# Mutating a minibinder against an SLH domain-containing protein

A phenylalanine in a loop, preceded by a short stretch rich in acidic residues, marked this site on an SLH domain-containing protein from Atopobiaceae. The starting design was a 70-residue minibinder that met the site with two helices. All structures, and all verdicts on whether binding rose, fell or held, were computed rather than measured.

Target sequence: MSGYEDGSFGPSKSLARAELAQMLYNRAGNPATNPSDVEKYFSDCDSELFYAKAVAWCAKNGYMRGYDNGKFGPTDVMTREQLAMVLWRMDGSPKVTQDLSSYPDASSISSNMVDAMKWAVKKGAIKGVESNGAKKLDPQGKLERSQAATIFMRLYA

Starting binder: NEILEELKTVAGNFADALEDLKKFIRFRKRKIKKGASKKMDKEDIDNLEGIGFNFMMITLQFAQIVAKVQ

Predicted starting complex, target first:
């Protein structure tokens, strides 16, 4: 559930897109990447900021592609289905069989992210959230930093 | 041998994060020298928060390695 801390890193704070890119980059072993490349990919990114190498690396590998308008949205918050999509791409976009009909909100998953959500549930990365005695996927829910850390541990521990 | 490679990865991640913090300090010094406000703007706050979050995640990565050797 959400936690509260006296400090700048609050675990209940929403995860920014650039922070996810940095988590992926760290896990990959900080591959050699020119930070100036981030400005070649995205008009709203700055090669001098912490995320520059990570975002450029994610874009180069197709893990995070940005928006149709040439922007990445480095401070935009992530949703749970968007995280599933990124992680699914990193795993090679495998097709899996996974029934989601037991989740009452399965129809709210964006149509292009259904395969990623099936994969994430099958891998145990997304386990659902309790709501009124039922487990929901909450695909449009904003992703908290602590939830992202938990999902990474489930997949990569 | 596998543990050693994981430690090298974490050490590299910490070195990169430290360089980001050092760069942020240099940026703040330049802004203050040019007469900028003592208050940090949103871009500076976001950058500093991102640097701090990165250190926290690398620390968790390191803790996982330590758990393997216990």

Each variant was built from and compared with the incumbent, the best design up to that point.

## 1. Binder position 52

Mutating glycine 52 to proline decreased predicted affinity. Gly52, in the second helix, had only grazed target Phe9, and proline made no lasting contact. Other contacts appeared, but binder Asn47 lost its hydrogen bond to the backbone of target Phe50, perhaps because proline distorted the helix.

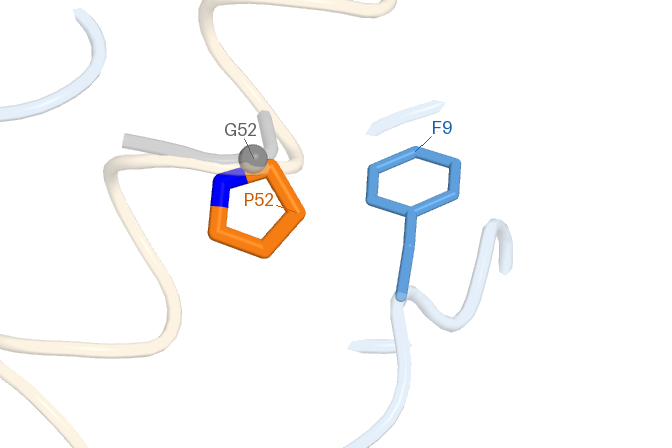
Glycine 52 to proline near target Phe9, with the old side chain gray, the new one orange and target residues blue. In every panel, a dashed line is a polar contact in that particular model; some don't hold up in repeat predictions, and the text doesn't count them.

## 2. Binder positions 23 and 51

Changing lysine 23 to arginine and isoleucine 51 to valine ranked lower. Arg23, in the first helix, rested against target Glu48, which lysine had hardly reached, but approached the likewise positive target Lys53. Val51 still touched target Phe50. Repulsion or the smaller side chain could have outweighed contacts gained elsewhere.

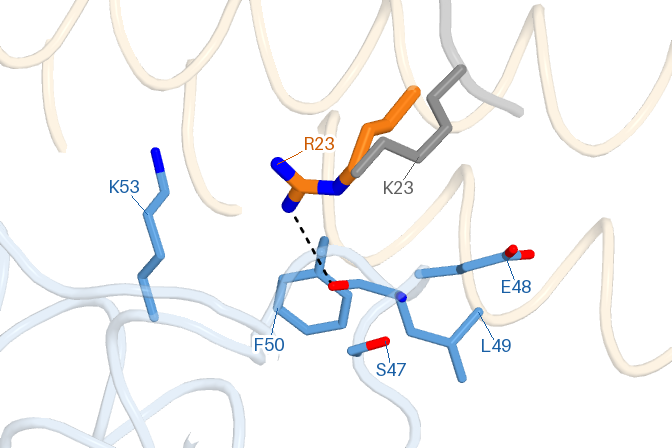
Lysine 23 to arginine beside target Glu48 and Lys53.

## 3. Binder positions 47 and 49

With asparagine 47 to serine and glutamate 49 to leucine, computed binding went down sharply. No reliable complex was predicted. Asn47 had lain against target Leu49 and bonded to the Phe50 backbone, while Glu49 had formed a salt bridge with target Lys13. Either loss could have mattered.

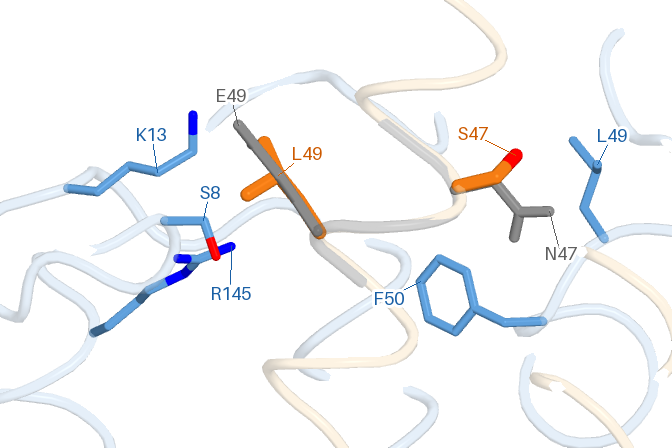
Asparagine 47 to serine and glutamate 49 to leucine, overlaid on the earlier pose near target Lys13, Leu49 and Phe50.

## 4. Binder position 49

Glutamate 49 to serine increased predicted affinity. The salt bridge gave way to hydrogen bonds with target Lys13 and Arg145, and the binder backbone here also bonded to Arg145. A short polar side chain apparently let both basic residues engage. This variant became the incumbent.

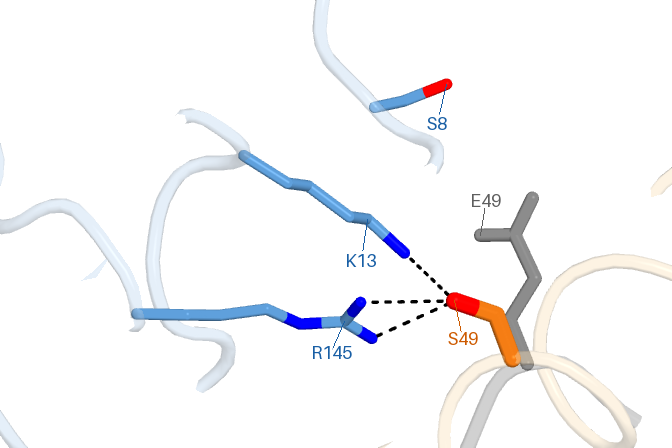
Glutamate 49 to serine beside target Lys13 and Arg145.

## 5. Binder positions 13 and 54

Combining asparagine 13 to lysine with asparagine 54 to aspartate underperformed badly in silico. The binder's placement became uncertain. Both asparagines had hydrogen-bonded to target Asn26, with Asn13 reaching its backbone and also target Asn30. Amides both donate and accept hydrogen bonds, which neither charged replacement could fully reproduce.

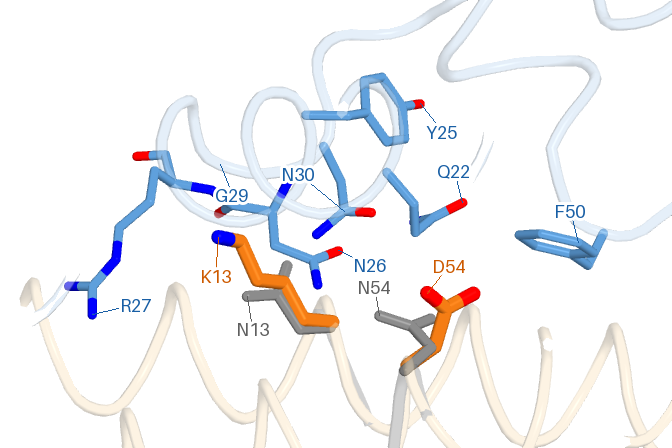
Asparagine 13 to lysine and asparagine 54 to aspartate, overlaid on the earlier pose around target Gln22, Asn26 and Asn30.

## 6. Binder position 54

Asparagine 54 to serine, alone, ranked far lower. It yielded no dependable binding geometry. Serine was probably too short to lean on target Gln22 and bond to Asn26 as asparagine had.

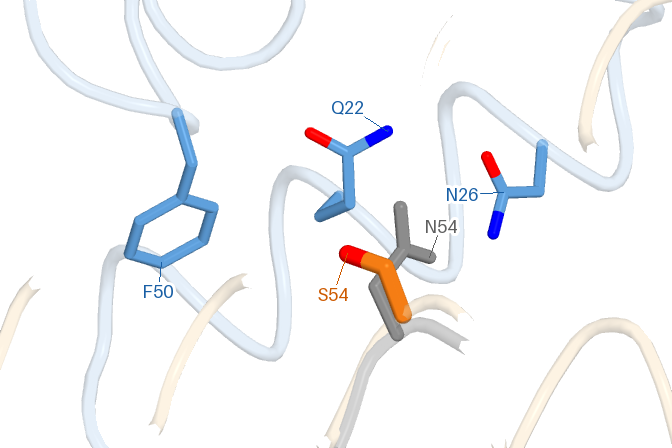
Asparagine 54 to serine, overlaid on the earlier pose near target Gln22 and Asn26.

## 7. Binder position 53

After phenylalanine 53 to alanine, predicted affinity decreased steeply. The complex could not be modelled convincingly. The ring had nestled among target Leu15, Glu19, Met23 and Arg145, and a methyl group presumably left that space unfilled.

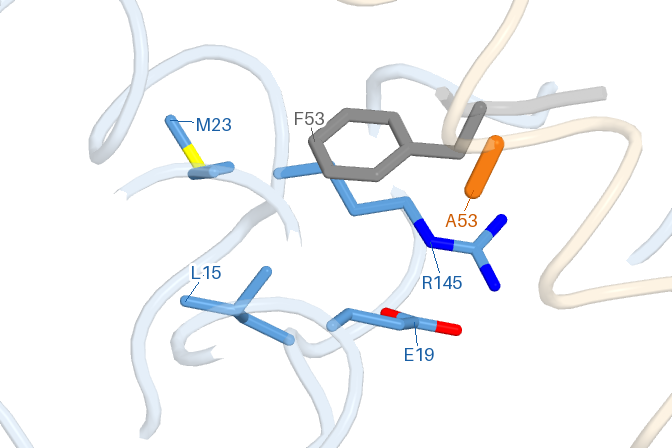
Phenylalanine 53 to alanine among target Leu15, Glu19, Met23 and Arg145.

## 8. Binder positions 13 and 47

Asparagine 13 to histidine with asparagine 47 to leucine drove computed binding far down. No trustworthy pose emerged. Histidine may have fitted poorly against target Asn26 and Asn30, and leucine's side chain could not hydrogen-bond to the Phe50 backbone, but their effects were not separated.

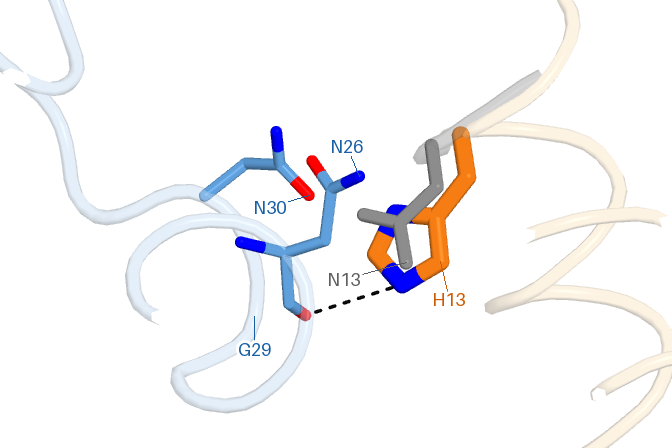
Asparagine 13 to histidine beside target Asn26 and Asn30.

## 9. Binder positions 49 and 61

Serine 49 to glutamate plus glutamine 61 to methionine left predicted affinity about level. Glu49 traded serine's hydrogen bonds for the original salt bridge to target Lys13. Gln61 had only brushed target Asn26 and Arg27, whereas Met61 settled against target Met153. That nonpolar contact, or others gained alongside it, may have offset losing serine. The incumbent stayed.

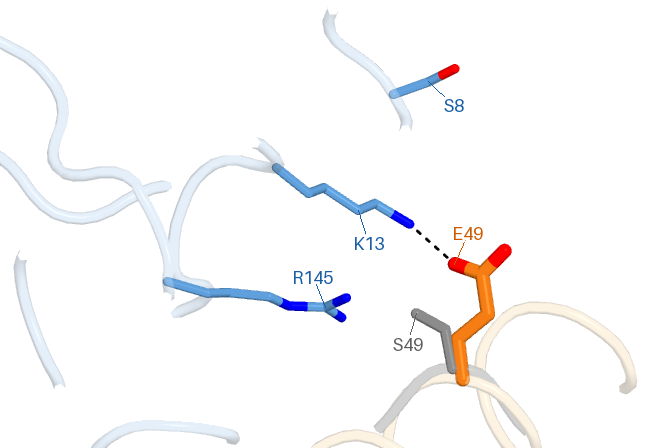
Serine 49 to glutamate beside target Lys13 and Arg145.

## 10. Binder positions 53 and 61

Pairing phenylalanine 53 to glycine with glutamine 61 to arginine ranked much lower. The pose was again unreliable. Given the alanine result, removing the ring was probably sufficient, leaving arginine's effect unknown.

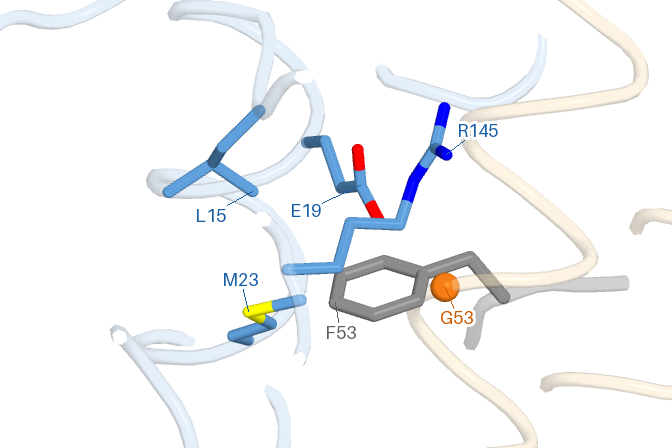
Phenylalanine 53 to glycine among target Leu15, Glu19, Met23 and Arg145.

## 11. Binder positions 1 and 27

The variant with asparagine 1 to aspartate and phenylalanine 27 to arginine outperformed the incumbent in silico. Neither residue at the binder's N-terminus held a target contact, nor had Phe27 in the first helix. Arg27 formed salt bridges with target Asp46 and Glu48, and binder Arg30 also paired with Glu48. Matching this acidic loop's charge was the likeliest explanation, although arginine was not tested alone. Both mutations were carried forward.

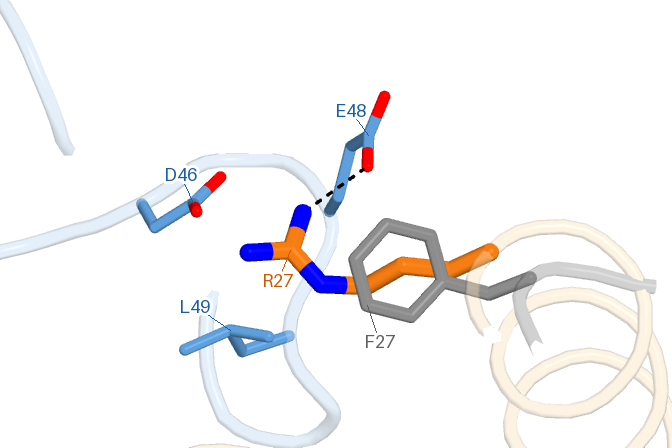
Phenylalanine 27 to arginine facing target Asp46, Glu48 and Leu49.

## 12. Binder positions 16 and 51

Computed binding went down heavily with aspartate 16 to isoleucine and isoleucine 51 to proline. No credible arrangement was found. Ile16 could not replace the salt bridge to target Lys53, and proline risked bending the second helix where Ile51 had met target Phe50. Either might have been responsible.

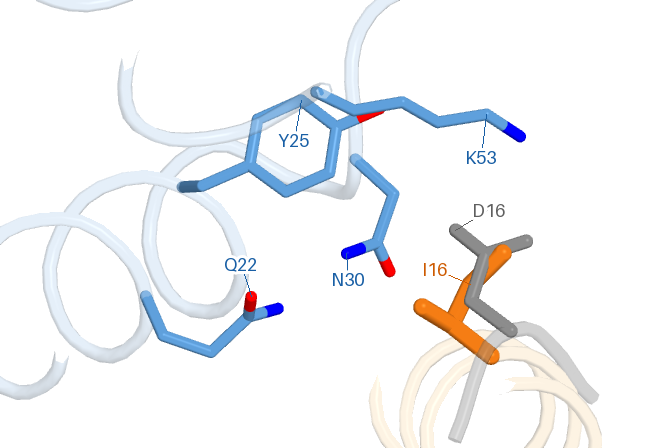
Aspartate 16 to isoleucine near target Asn30 and Lys53.

## 13. Binder positions 27 and 53

Arginine 27 to tyrosine together with phenylalanine 53 to tryptophan greatly decreased predicted affinity. Tyr27 made no persistent contact, and the salt bridges from binder positions 27 and 30 to the acidic loop vanished. Trp53 touched the same target residues as phenylalanine. Lost charge pairing plausibly contributed, though the larger ring may also have fitted less well.

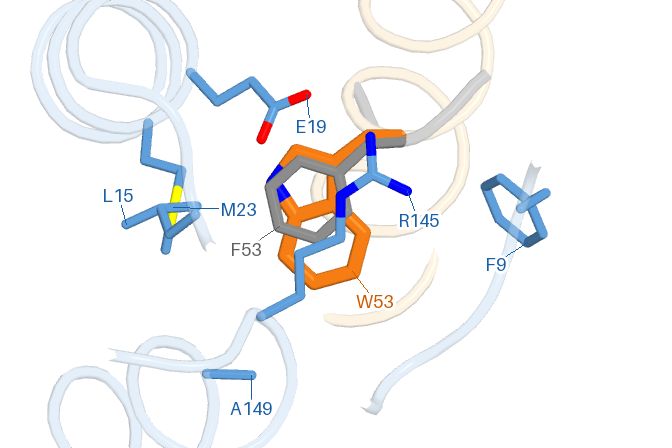
Phenylalanine 53 to tryptophan among target Leu15, Glu19, Met23 and Arg145.

## 14. Binder positions 20 and 45

Aspartate 20 to serine and isoleucine 45 to serine together ranked higher. Ser20, in the first helix, lay against target Phe50 as aspartate had, and neither residue at position 45 engaged the target. The contacts did not explain the gain, though shedding negative charge near the acidic loop may have helped. This became the incumbent.

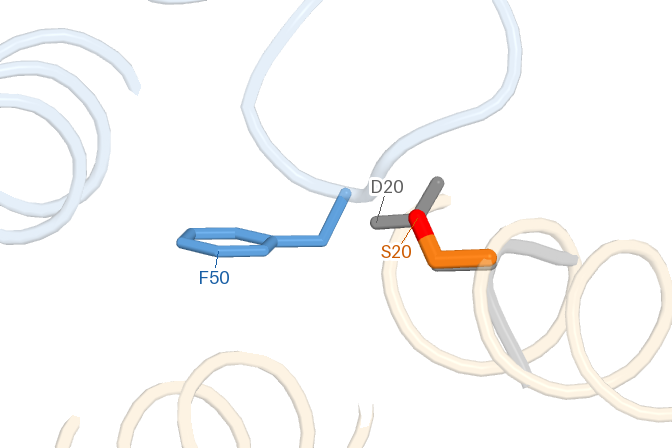
Aspartate 20 to serine against target Phe50.

## 15. Binder position 45

Reverting serine 45 to isoleucine left computed binding essentially unchanged. Neither side chain kept hold of the target, and the result pointed to Ser20 as the source of the preceding gain. The incumbent retained Ser45.

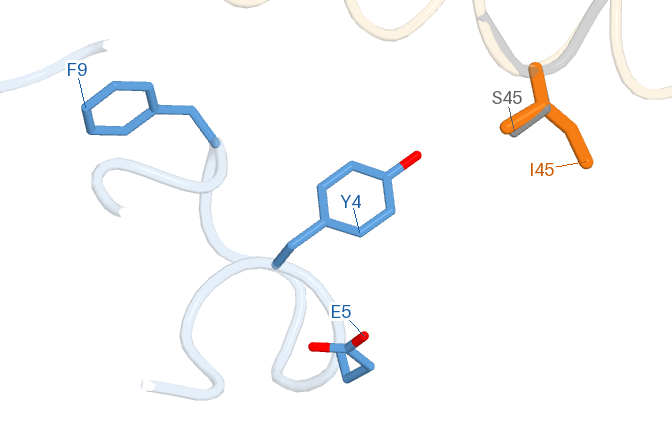
Serine 45 to isoleucine near target Tyr4, Glu5 and Phe9.

## 16. Binder positions 45 and 47

Serine 45 to valine with asparagine 47 to lysine underperformed by a wide margin in silico. Val45 stayed out of contact. Lys47 still touched target Leu49 but lacked the hydrogen bond to the Phe50 backbone, and binder Arg27 and Arg30 both lost their bridges to target Glu48. Since position 45 had tolerated isoleucine, lysine was the likelier cause.

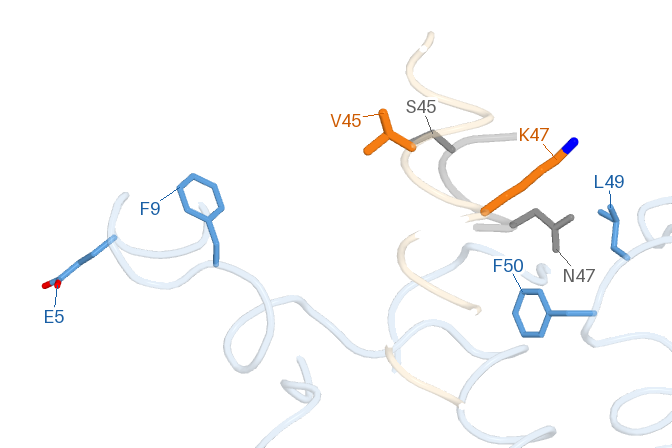
Serine 45 to valine and asparagine 47 to lysine near target Phe9, Leu49 and Phe50.

## The final design and what the target favored

Variant 14 was the best overall, ranking far above the start with a confidently predicted interface. It carried the new residues Asp1, Ser20, Arg27, Ser45 and Ser49.

Final binder: DEILEELKTVAGNFADALESLKKFIRRRKRKIKKGASKKMDKEDSDNLSGIGFNFMMITLQFAQIVAKVQ

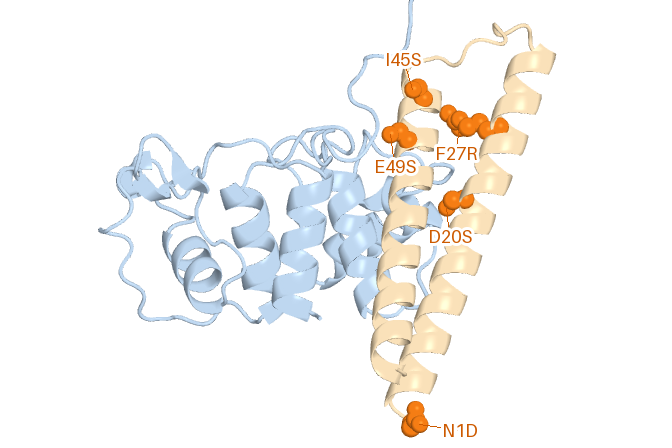
The final complex, with the target pale blue, the binder pale orange and side chains differing from the start as orange spheres.

The predictions favored phenylalanine at binder position 53, against target Leu15, Glu19, Met23 and Arg145, and asparagine at 54, bonding to target Asn26. They also supported keeping Asn13 by target Asn26 and Asn30, Asn47 by the Phe50 backbone, and Asp16 opposite target Lys53, although these were only changed in pairs. Nonpolar Ile51 and Met57 covered target Phe50 and Met23, respectively.

Computed binding was best with arginines at binder positions 27 and 30 facing the acidic loop, serine at 20 beside target Phe50, and serine at 49 engaging target Lys13 and Arg145. Position 45 appeared permissive. The predictions argued against shrinking Phe53, replacing the interface asparagines, removing Arg27's charge, or putting proline in the second helix.